# Designing a minibinder for a Fusarium DUF4996 domain-containing protein

This site on a Fusarium DUF4996 domain-containing protein posed a mixed chemical problem. A binder had to cover nonpolar side chains, satisfy the backbone of a strand, and accommodate charged residues nearby.

Target sequence: MGIEKQVDFWADLKTELDLASIKANITTQNVPFIARTHLEHDDWREQAKLALDLKPLISEASFRDLSQVDAMKQQFHDAGITLWVNTLDSVASPGFTDSAALEDPDKVWGRLLRAGFSAIQTDEMAALRSFLPALD

Starting 63-residue minibinder: QTVYIDIDEDTGTITVRIEDDDGTREIEFSISRGNAAFAILNILQELVREASLVVINFRNRRR

Backbone model:
Amino acid sequence: MGIEKQVDFWADLKTELDLASIKANITTQNVPFIARTHLEHDDWREQAKLALDLKPLISEASFRDLSQVDAMKQQFHDAGITLWVNTLDSVASPGFTDSAALEDPDKVWGRLLRAGFSAIQTDEMAALRSFLPALD
Amino acid sequence: QTVYIDIDEDTGTITVRIEDDDGTREIEFSISRGNAAFAILNILQELVREASLVVINFRNRRR
Repeated sequence: MGIEKQVDFWADLKTELDLASIKANITTQNVPFIARTHLEHDDWREQAKLALDLKPLISEASFRDLSQVDAMKQQFHDAGITLWVNTLDSVASPGFTDSAALEDPDKVWGRLLRAGFSAIQTDEMAALRSFLPALD
Repeated sequence: QTVYIDIDEDTGTITVRIEDDDGTREIEFSISRGNAAFAILNILQELVREASLVVINFRNRRR
């Protein structure tokens, strides 16, 4: 039956029930966890609070407005949580895609880094690497 | 330092490149049968605390 009763080490953290389940699984397996934090949802402050409670290794954050990340970045950094953003065209928030970054890297990757992200998932690694020397 | 992680599921390889003031180092890991995500998480656990930036690319994903 439950073919996939395996713990997902990279999953949504949206409710207190999610939090309890993840804590139970992490303790029994002693492995790191990546929490998906959906700041584009109406309850985004609650999701951020759950992430700060869990203190995962990484929070993959999606957002409606980058100012949401900027507002909470210090709390996440103080908690030891790395902020991860995904810029793949199929996944990224509008305006923060790899395609947009190729046209203006500072407007996409530069803004993301300044907002507090320190992990970027991209299909354009070479372009990002070439941009980094221009980043202040 | 900046860490670049390339995950190539077709060849079963994870390549980690570390760039800092001292230069560039490259380390290659084999992805064992099983969950590539688990291998990536273990690598991140070792590196994320010391890196200023981690850049991740999942190469050759099946779509």

In the starting model, the binder's fourth strand paired with target S118, I120 and T122, while its helix lay against target F9, I34, I58 and W84. All structures and binding changes here were computed, and none was checked by experiment. Each trial made one or more swaps in the current lead, initially this design.

1. E19M, L53I and I56P together ranked far worse. No reliable pose emerged. In the current lead, binder E19 formed a salt bridge with target R129, L53 rested on target L113, S118 and L132, and I56 made backbone hydrogen bonds with target I120 and T122. Proline lacks an amide hydrogen and may have disturbed that pairing, but no swap could be blamed individually.

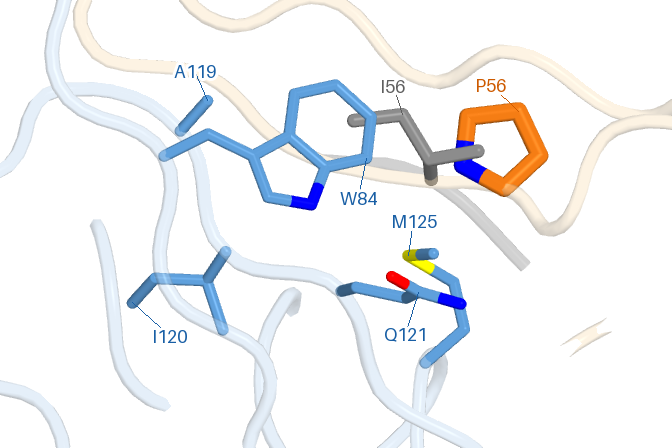
I56P near target W84, I120 and Q121, with the old side chain gray, the new one orange and target residues blue. The close-ups each come from a single predicted structure, whose polar contacts are dashed; the text goes by what most predictions agree on, which may be fewer bonds.

2. Y4F left the ranking essentially unchanged. In the binder's first strand, phenylalanine kept tyrosine's packing against target M125 and R129 and also reached L132. The hydroxyl appeared dispensable.

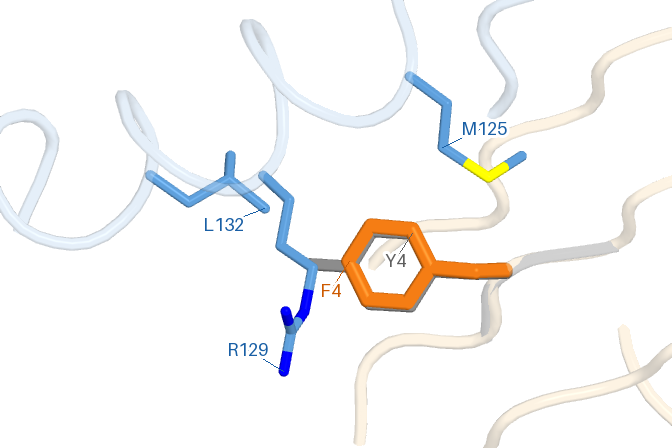
Y4F beside target M125, R129 and L132.

3. E19L was predicted to weaken binding. Glutamate in the binder's second strand had lain against target R129 and formed a salt bridge with it, whereas leucine only grazed it. A nonpolar side chain was probably a poor neighbor for this charge.

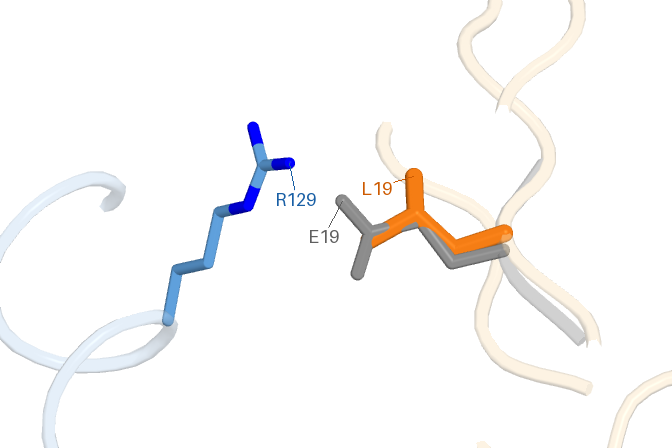
E19L beside target R129.

4. With I56H, predicted affinity fell sharply. The model could not place the binder reliably. Isoleucine had sat against target W84 within the paired strand, where a polar, less strand-favoring ring may have fitted badly.

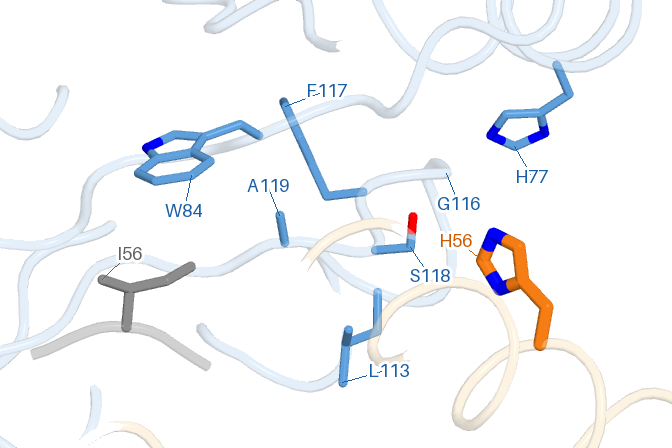
I56H laid onto the earlier design's pose, near target W84, S118 and A119.

5. R61M was computed to be neutral. This binder loop arginine had only brushed target L88, and methionine found no lasting partner. Binder V48 gained contact with target I58, without evident benefit.

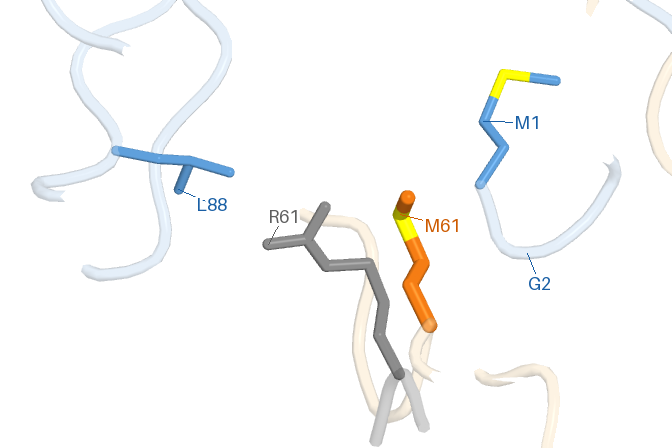
R61M near target M1, G2 and L88.

6. L44A, V55L and R61F were computed to be strongly unfavorable. The complex had no dependable pose. Binder L44 had covered target I58 and W84 from the helix, and V55 had met target M125 and L128 from the paired strand. Alanine may have left a gap, or leucine crowded the strand, but the swaps were not separated.

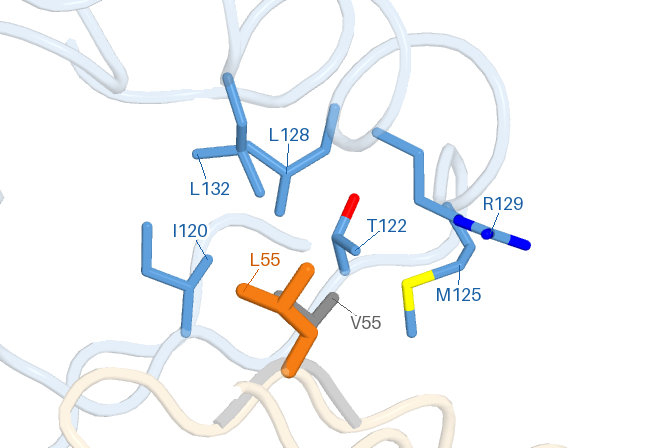
V55L among target I120, M125, L128 and L132.

7. T2V, L44V and I56P ranked worse. Binder V2 settled against target L132, but the shorter V44 lost target I58 while keeping W84. P56 touched target W84 and Q121 and retained the hydrogen bond to T122, but lost that to I120, as its missing amide hydrogen would suggest. Binder V54 and V55 lost packing on target A119 and M125, respectively, and gains along the helix apparently did not compensate.

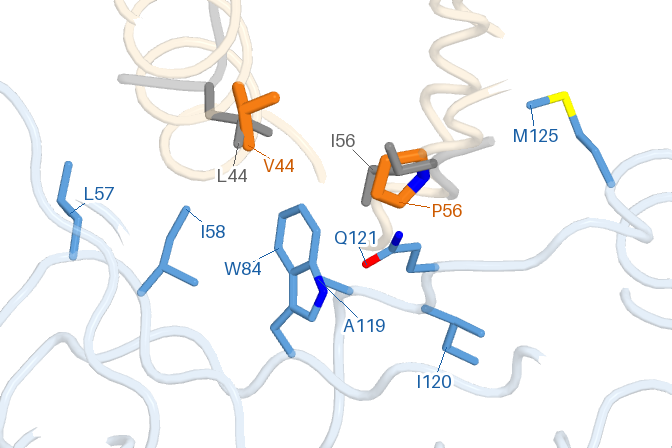
I56P and L44V near target I58, W84 and I120.

8. N57R was predicted to strengthen binding. Asparagine in the paired strand had packed against target M125; arginine kept that contact and extended to D123. Its length and positive charge plausibly suited this acidic neighbor, although the modelled contact was packing rather than a salt bridge. The variant became the current lead.

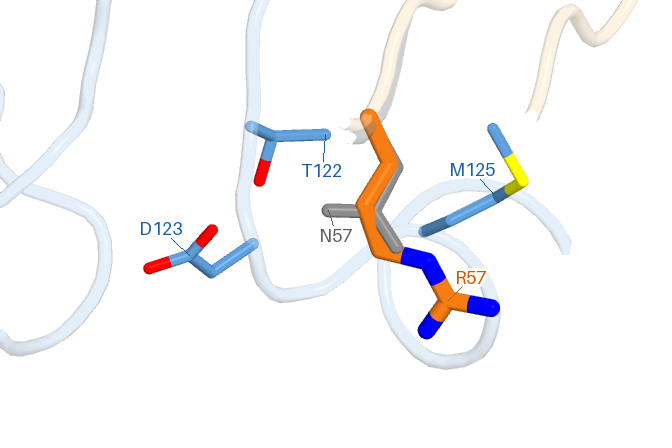
N57R beside target T122, D123 and M125.

9. F58H ranked about level with the current lead. Phenylalanine in the paired strand had rested on target W10 and Q121, while histidine merely skimmed Q121 and D123. Binder L53 also lost target I120. The contacts did not explain why these losses cost so little.

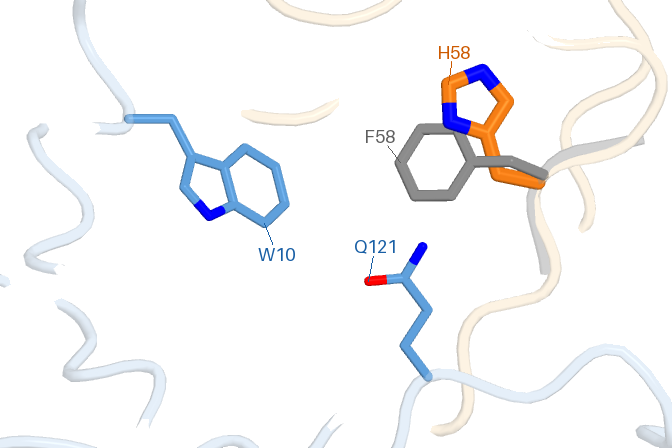
F58H near target W10 and Q121.

10. Predicted affinity held steady with E19Q. Glutamine gave up the salt bridge and only lightly touched target R129. Since leucine had been unfavorable here, albeit in the starting design, polarity may have mattered more than charge.

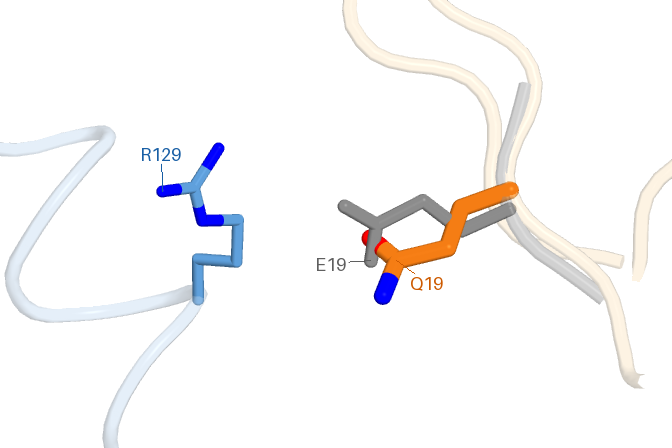
E19Q beside target R129.

11. A37R, I40L and R49K, all in the binder's helix, were superior by the score. L40 packed against target W10, where isoleucine had made no steady contact. K49 preserved arginine's hydrogen bond to the backbone of target G80. A37 had grazed target K5, while R37 sat near the like charge of target R36. Covering W10 was a plausible source of the gain, but no swap was isolated. All three were carried into the current lead.

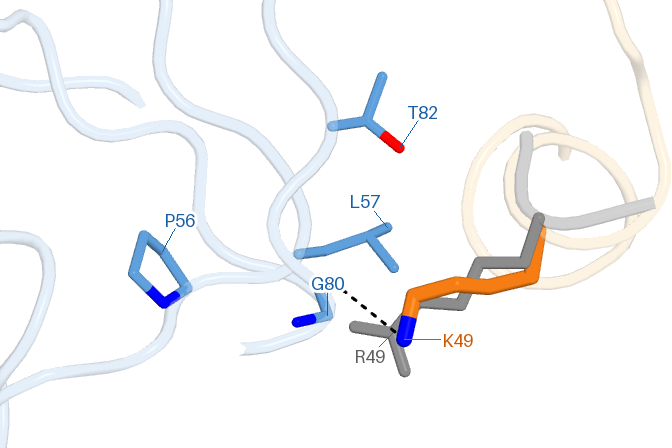
R49K near target L57, G80 and T82.

12. Predicted affinity fell with I5M, S52Q and I56A. Binder positions 5 and 52 still only brushed target M125 and S118, respectively. A56 kept the backbone hydrogen bonds and contact with target W84. The helix contacts shifted, however: binder L40 lost target W10, and L44 exchanged target I58 for W10. The smaller alanine may have loosened the packing beside the helix.

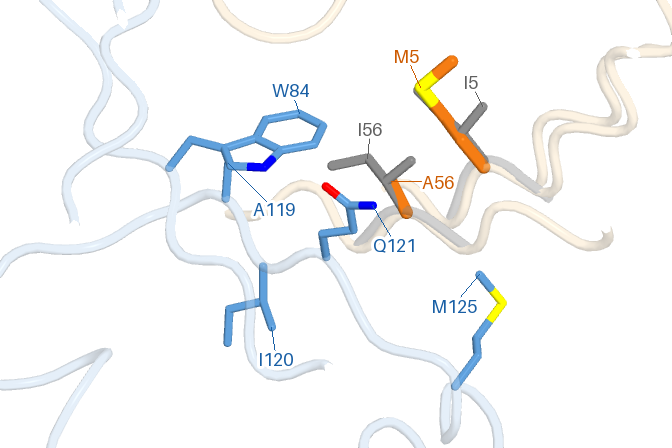
I56A and I5M near target W84, I120 and M125.

13. D6E, R17L and E19D made no appreciable difference to the ranking. L17 replaced a positive binder residue near target R129 with nonpolar packing, and D19 kept the salt bridge. E6 largely lost aspartate's contact with target M125. Small gains and losses may have cancelled.

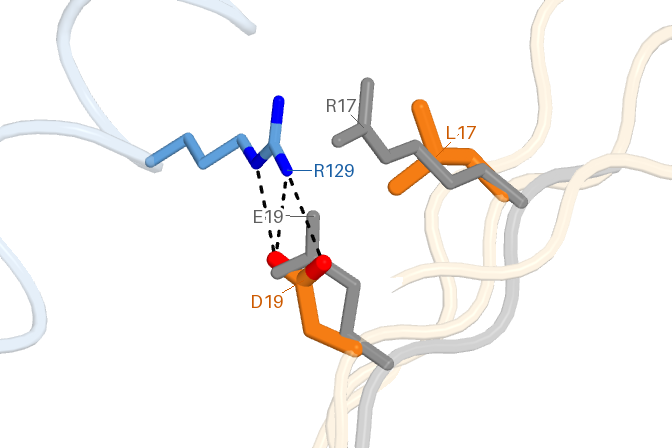
R17L and E19D beside target R129.

14. Y4R, I56P and R61H were far inferior by the score. No credible pose was found. The swaps removed the binder's ring against target M125 and R129, its amide hydrogen at position 56, and an arginine that in this lead formed a salt bridge with target D123. Any of these could have contributed.

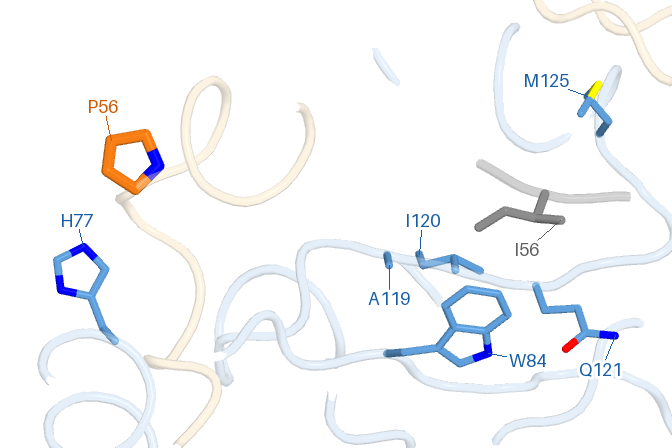
I56P laid onto the earlier design's pose, near target W84, I120 and Q121.

15. R17T was computed to be neither favorable nor unfavorable. Threonine in the second strand removed the like charge near target R129 and scarcely touched it, suggesting that the repulsion had been minor.

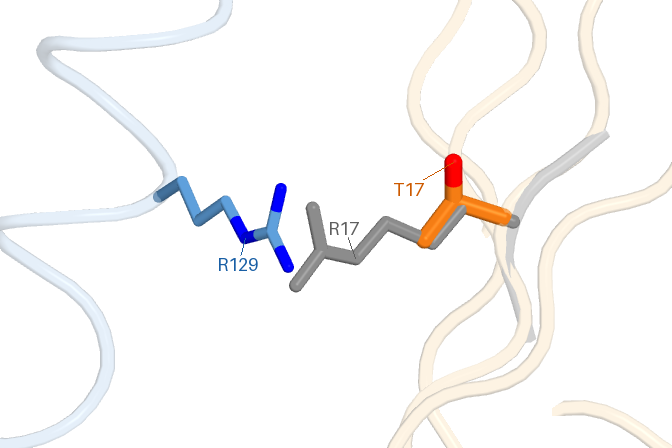
R17T beside target R129.

16. Y4S, L44Q and L53F were predicted to weaken binding greatly. Binder S4 kept target M125 but lost R129. Q44 placed a polar amide against the nonpolar target I58 and W84. The bulkier F53 kept target L113 and L132 and reached L135, but left S118 and I120. Binder L40, V48 and K49 also lost their contacts with target W10, L57 and G80, respectively. Poorer nonpolar fit was a likely cause, though no single swap could be assigned it.

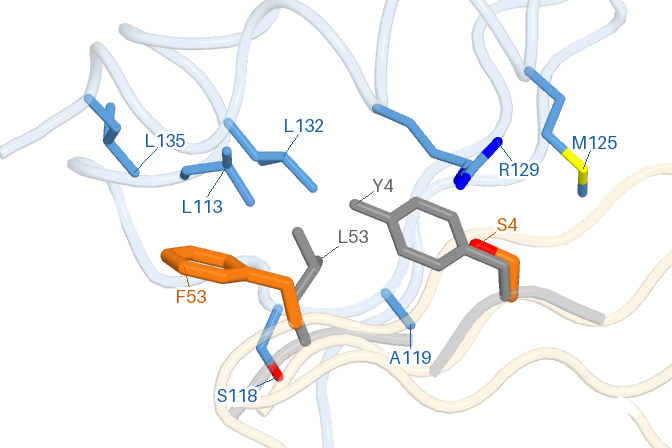
L53F and Y4S near target L113, M125, R129 and L132.

The best design overall came from trial 11 and carried A37R, I40L, R49K and N57R. It ranked better than the start, with a confidently predicted interface.

Final sequence: QTVYIDIDEDTGTITVRIEDDDGTREIEFSISRGNARFALLNILQELVKEASLVVIRFRNRRR

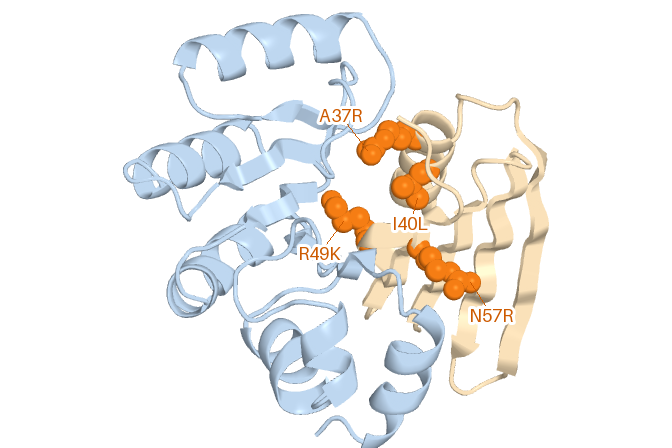
The final complex, with the target pale blue, the binder pale orange and side chains differing from the start as orange spheres.

The predictions favored a binder that paired V54 and I56 with the backbone of target S118, I120 and T122 and surrounded that strand with nonpolar packing. Binder L53 and V55 covered target L113, M125, L128 and L132, while L41, L44, V48 and I56 covered the patch containing target I34, L57, I58 and W84. At the margins, the predictions favored arginine at binder position 57, an aromatic ring at 4, an acidic or polar residue at 19, and possibly leucine at 40. Positions 17, 58 and 61 tolerated some change.

The clearest swaps to avoid were I56H and E19L. Proline or alanine at 56, smaller or polar residues at 44, and replacements for L53 or V55 appeared only in combinations that ranked worse, so those warnings were less certain.